Interviewer: The target is bacterial D,D-heptose 1,7-bisphosphate phosphatase: MKAIFLDRDGTINVEQPQYLTSIEKLDIMDEAYDAIRLIQENHFKSIVVTNQSCVGRGLLEEPLLQKIHETMRHRLAEKKAYLDSIYYCPHRPDEGCMCRKPKTGMFEQAAREHQIDLKQSYMIGDKEFDILAGKNAGLKTVLVLTGGGENTLKYFSKKIQPDFIAPNILEAVKWILSSQSHSPKNQKI

The starting minibinder is: PPPPPPDLNNDQLEDRFNDKMALLEALLKSSSDEGDARAQREARRIMRLARYAERHPESEEARRRRLRRMIERIRDLLERFDQREERRQRRRQ

Co-folded model of the target and the binder:
């Protein structure tokens, strides 16, 4: 099974200046609806992997985070865009967990639960740790320039290069799908 | 006029600092240890200073200034690391 893993904030929804801690502040980007429909129409799993330290910091209760995610899935579903799963890391960075990106725990859990071949799968995100997490998990990676993506590109390390840079999630998905129709040897000149 | 700077609190700055430290550590593990020994020493110094600062009382504003300075030091270190890697790759070509 192939998957496209997605960051949440700055990739699917508009990133808030503070932590996203209320349903009223959830603002799904227009491009996310079409992107998620394309993922499912092309037989990839669509799986969100998101760092949510606000939970471990006591700034957001887990039931409210779940309601935010239910609202996100509901609004996407109203336009026939269906996420297959949402994984989140509730920990502070200093808790020594295995799930906070750039660690790979959420990707590994999704692979077990959904029978995903990570080597044929992709990660789309707007931060350096999204790209590094995807690479650590053996995924191909796309940086989007929404959210923090332009700042990420500005300070981008040459050792942590994405496989592609896209203006948004929809163009990232289109690139992934076009890469499925091209053999790797045809991408060489 | 330029937009005001982001109104990040200490929790958000701490997240950003720790995420930058994780990136630095990952980069150092994936590179040649001998070519990057100076960068590794600097990274360890930054981590040691961060642990020392956690043990000492400071105002919220002083903590915010310290976290911003440490994030900037990591960015500078990563930039110098990339410049050295570029020279190394050019010599091999």

Designer: Every structure and outcome here comes from comparing computed predictions, not from measurement.

Interviewer: The first trial makes Glu14→Asn/Arg75→Phe in the binder. Tighter, looser or the same?

Designer: Much looser, by prediction. Glu14 has salt bridges to target Arg57 and Arg92, and Arg75 rests against target Tyr155. With both charges removed, no reliable pose emerges, and either mutation could be responsible.

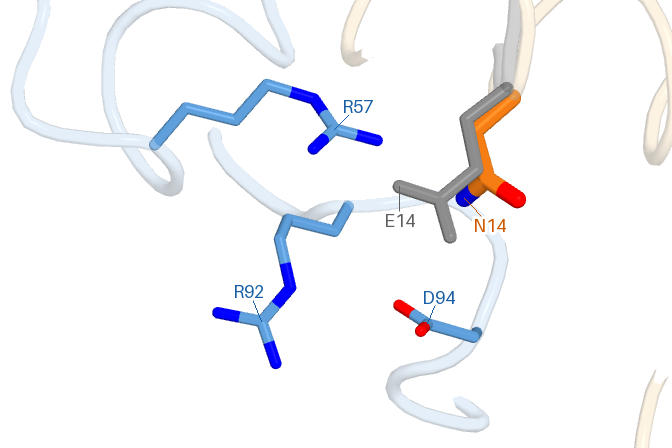
Glu14→Asn near target Arg57, Arg92 and Asp94, with the old side chain gray, the new one orange and target residues blue. Throughout, dashed lines are the polar contacts of just the one model drawn; the text counts only contacts that most of the models share.

Interviewer: True or false: Asp7→Asn/Asp11→Phe changes binding very little.

Designer: True, as modelled. Position 7 loses its backbone hydrogen bond to target Gln18. Phe11 gives up a salt bridge to target Arg57 but lies against that residue, Tyr19 and Leu59, so packing may offset the loss. The starting design remains the current lead.

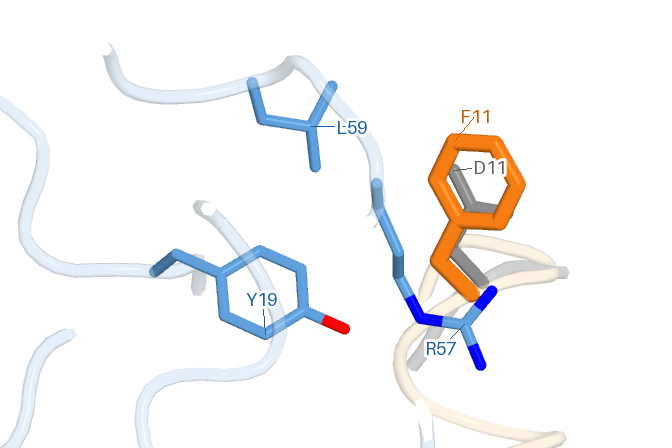
Asp11→Phe beside target Tyr19, Arg57 and Leu59.

Interviewer: Would Ala22→Leu/Arg75→Tyr bind better or worse?

Designer: Far worse, the prediction says, with no dependable placement. Little Ala22 sits against target Pro102, where leucine may not fit, but Arg75 is also replaced, so the cause is unresolved.

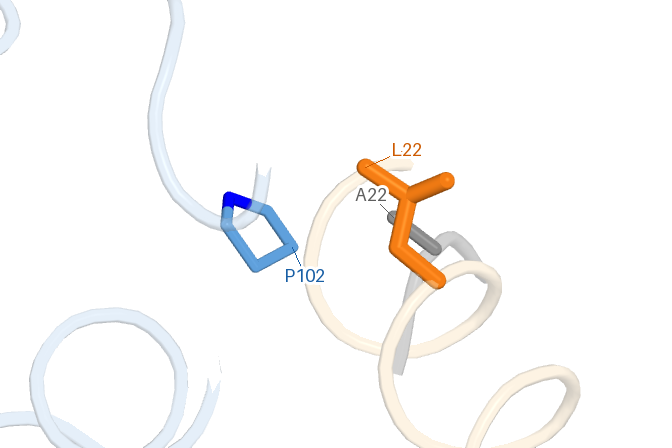
Ala22→Leu beside target Pro102.

Interviewer: Does Asp7→Glu/Leu23→Trp improve recognition?

Designer: No, predicted recognition worsens sharply, and the pose is uncertain. Leu23 normally touches target Glu128. Tryptophan might crowd that spot, or Glu7 might disturb the loop's bond to target Gln18.

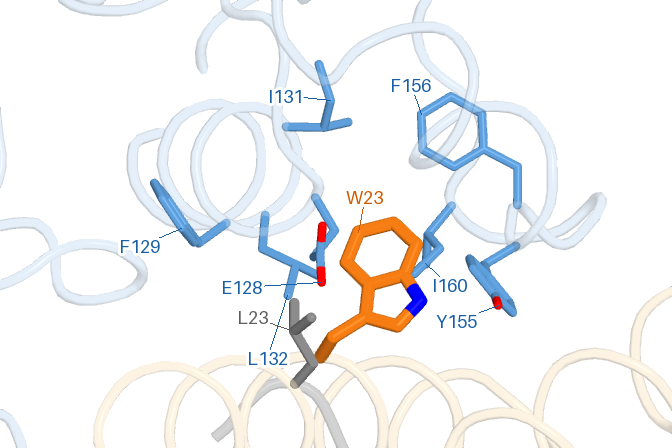
Leu23→Trp among target residues including Glu128, Leu132 and Ile160.

Interviewer: What is the verdict on Leu23→Ile alone?

Designer: Tighter, by prediction. Isoleucine keeps the contact with target Glu128 and adds Leu132 and Ile160. Its earlier branch point seems to suit this hydrophobic patch. This becomes the current lead.

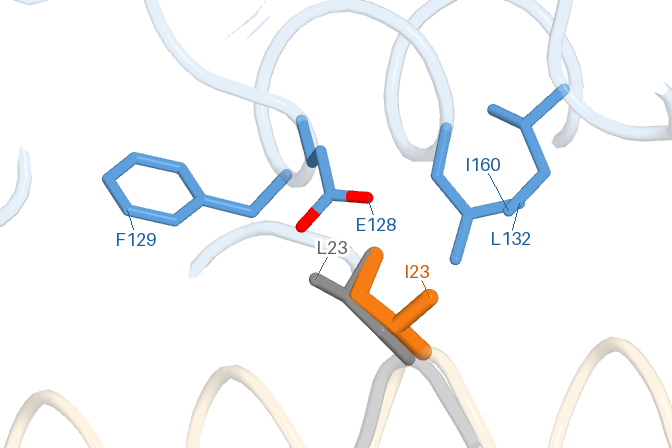
Leu23→Ile with target Glu128, Phe129, Leu132 and Ile160.

Interviewer: True or false: Asp15→Asn makes little difference.

Designer: False; modelled binding deteriorates badly, leaving no trustworthy pose. Asp15 hydrogen-bonds to target Tyr19 and Ser53, pairs with Arg57 and touches Pro93. Asparagine is nearly the same shape but neutral, which suggests the charge matters.

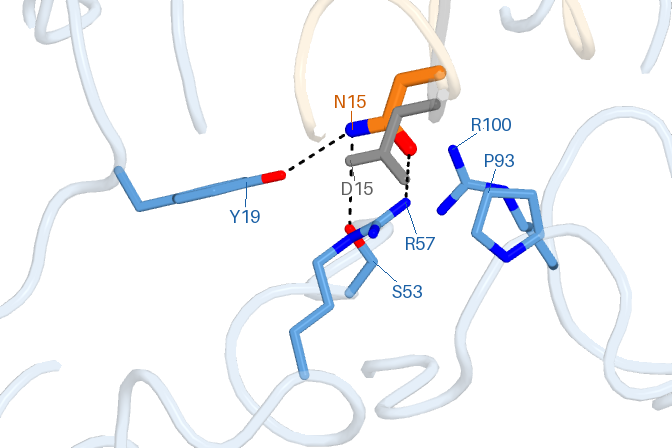
Asp15→Asn amid target Tyr19, Ser53, Arg57, Pro93 and Arg100.

Interviewer: Is Asp11→Trp better or worse than the current lead?

Designer: It is predicted to be much worse. Tryptophan trades the salt bridge and backbone hydrogen bond to target Arg57 for packing on Tyr19, Arg57 and Leu59. The earlier Phe11 variant also lacks that bridge yet holds level, so the larger ring may be the problem, though other positions differ too.

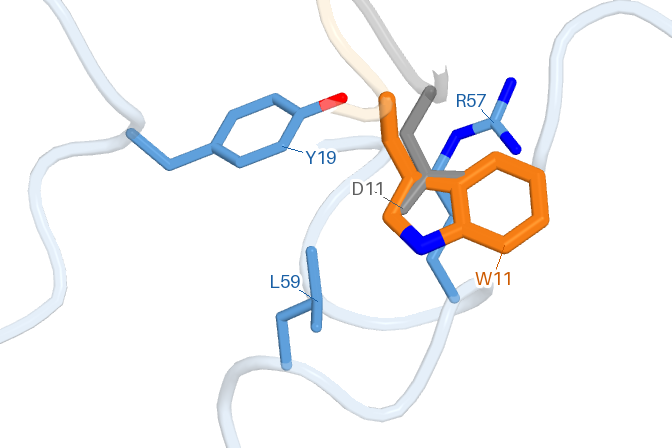
Asp11→Trp beside target Tyr19, Arg57 and Leu59.

Interviewer: Does Asn18→Trp/Ile23→Tyr improve recognition?

Designer: Yes, computed recognition improves. Trp18 extends the contact with target Pro93 to Asp94. Tyr23 leaves target Leu132, keeps Glu128 and Ile160, and hydrogen-bonds to the backbone of Ser157, which isoleucine's side chain cannot do. Either could supply the gain, and both enter the current lead.

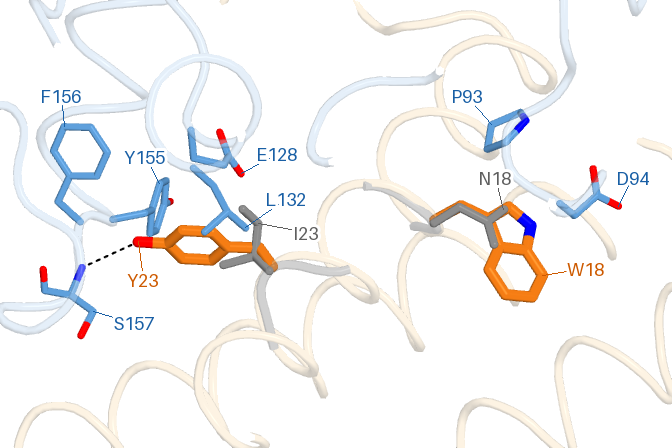
Asn18→Trp/Ile23→Tyr with target residues including Pro93, Asp94, Glu128 and Ser157.

Interviewer: Asp15→Gln: tighter, looser or the same?

Designer: Far looser in the prediction, with no convincing pose. A longer amide does not replace aspartate's network with target Tyr19, Ser53 and Arg57 either, again pointing to the negative charge.

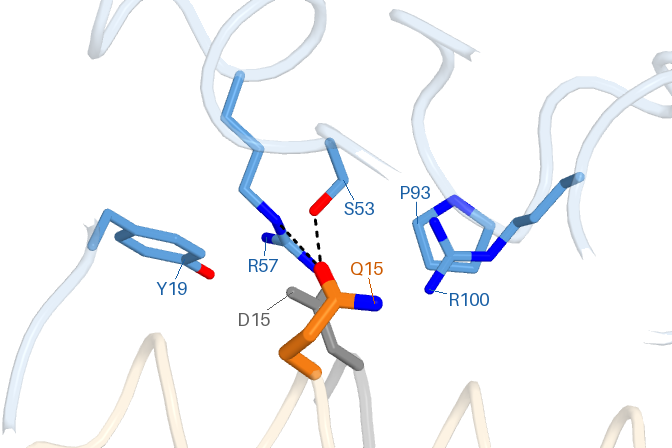
Asp15→Gln amid target Tyr19, Ser53, Arg57, Pro93 and Arg100.

Interviewer: True or false: Asp82→Gln leaves binding much as it is.

Designer: False; predicted binding improves. Asp82 hydrogen-bonds to target Ser157, whereas Gln82 reaches the backbone of Lys154, plausibly because it is longer and can donate a hydrogen bond. Binder Tyr23 also gains a bond to the backbone of target Ile160, although binder Phe81 and Glu86 lose packing. Gln82 joins the current lead.

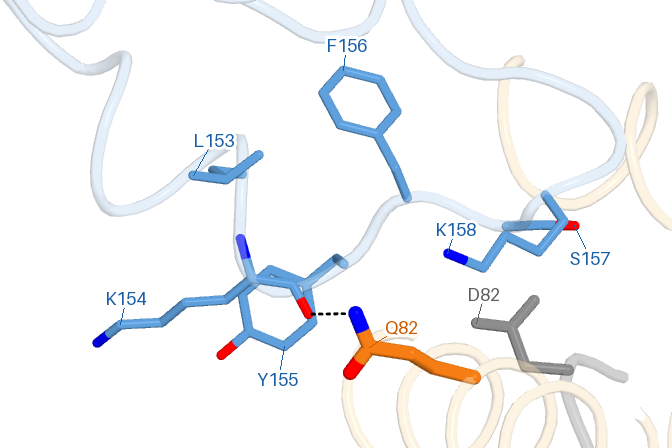
Asp82→Gln along the target stretch from Leu153 to Lys158.

Interviewer: Would Arg75→Glu bind better or worse?

Designer: Much worse, as computed. Arginine lies against target Tyr155, while glutamate finds no lasting partner. Binder Tyr23 also shifts its backbone bonding from target Ser157 and Ile160 to Tyr155. Arginine's long, positive side chain may help hold this region in register.

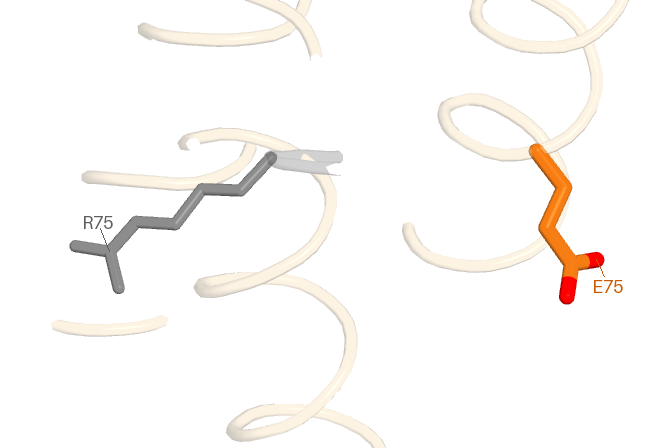
Arg75→Glu, with the old binder laid onto the new pose and no target residue near enough to draw.

Interviewer: Does Asn9→Thr/Asp19→Gly improve recognition?

Designer: Yes, in the model it does. Thr9 swaps a hydrogen bond to target Gln18 for packing. Gly19 loses the salt bridge to target Arg100 and only grazes Glu128 and Phe129. However, binder Asp15 now pairs with Arg100, and binder Lys20 gains a backbone hydrogen bond with Glu128. Removing a side chain may let the helix settle, but neither mutation is tried alone. The current lead takes both.

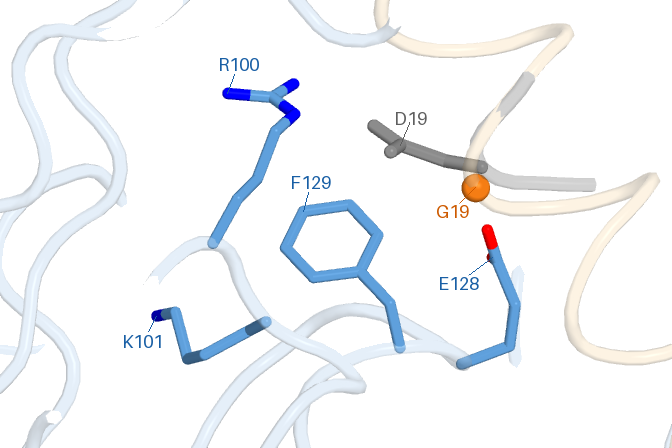
Asp19→Gly near target Arg100, Lys101, Glu128 and Phe129.

Interviewer: Your verdict on Ser30→Thr/Ser31→Tyr?

Designer: Predicted binding is much looser. Ser30 brushes target Lys159 and Ser31 hydrogen-bonds to it, but neither replacement keeps a stable contact. Distant contacts with target Pro17 and Tyr19 also go, so the added bulk may shift the whole binder.

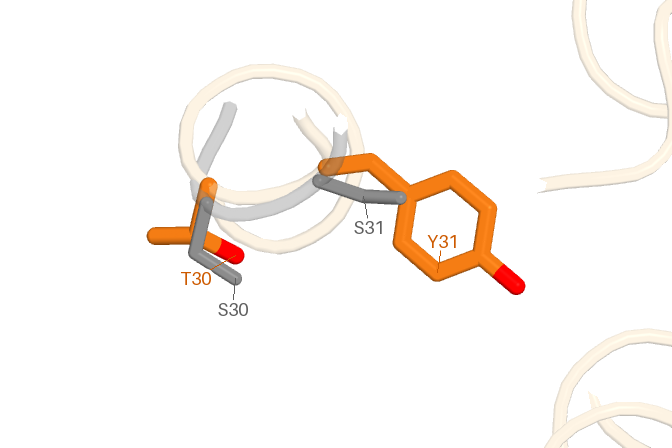
Ser30→Thr/Ser31→Tyr, with the old binder laid onto the new pose and no target residue near enough to draw.

Interviewer: True or false: Glu54→Met/Arg75→Glu has little effect.

Designer: False; expected binding falls steeply, and the placement is unreliable. Methionine removes a negative charge near target Asp94, which might seem helpful. But Arg75 on target Tyr155 is lost too, and Arg75→Glu alone is already damaging in the predictions.

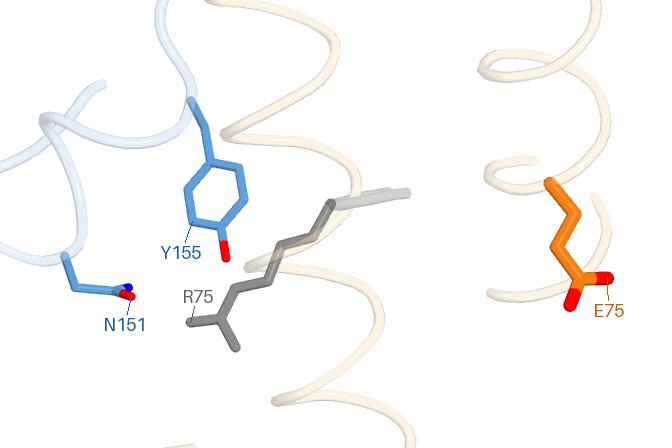
Arg75→Glu near target Asn151 and Tyr155, with the variant laid onto the earlier design's pose.

Interviewer: Would Leu8→Gln bind better or worse?

Designer: Far worse by prediction, without a credible pose. Leu8 has only glancing contact with target Pro17, so the contacts don't explain this.

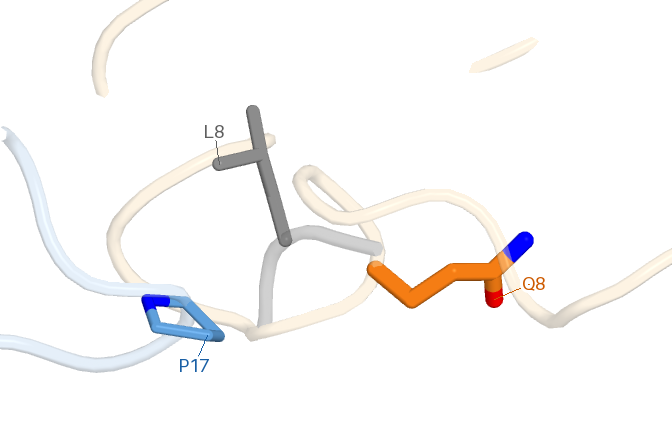
Leu8→Gln near target Pro17, with the variant laid onto the earlier design's pose.

Interviewer: Which design comes out best overall?

Designer: The one carrying Asn9→Thr/Asn18→Trp/Asp19→Gly/Leu23→Tyr/Asp82→Gln. It has a confidently modelled interface and is predicted to bind far better than the start.

Its sequence is: PPPPPPDLTNDQLEDRFWGKMAYLEALLKSSSDEGDARAQREARRIMRLARYAERHPESEEARRRRLRRMIERIRDLLERFQQREERRQRRRQ

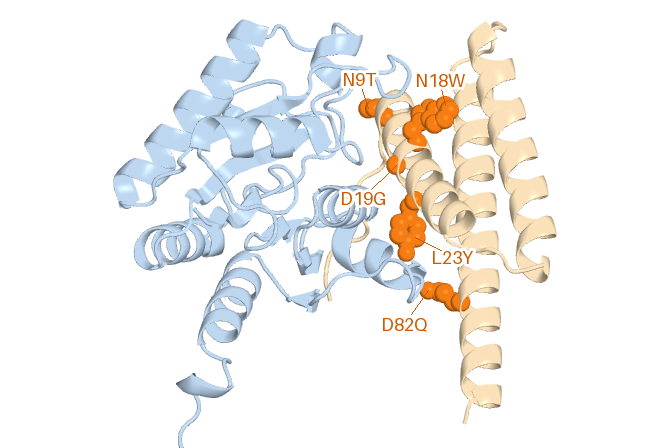
The final complex, target pale blue and binder pale orange, with side chains that differ from the start as orange spheres.

Interviewer: What does this target want from a binder?

Designer: The predictions favor an acidic first helix facing target Arg57 and Arg100. Binder Asp15 is central, also bonding to target Tyr19 and Ser53, with binder Asp11 and Glu14 alongside.

Along that helix, they favor isoleucine or tyrosine at binder position 23, against target Glu128 and Ile160. Tyr23 arrives together with Trp18 on target Pro93, and Gly19 together with Thr9, so their separate worth is unknown. On the third helix, they favor Arg75 against target Tyr155 and Gln82 bonding to the nearby target backbone.

In the binder, they argue against amides at 15, tryptophan at 11, glutamate at 75, glutamine at 8, and enlarging Ser30 and Ser31 together. Aromatics at 75, Leu22 and Trp23 are also suspect, though each fares badly only in combination.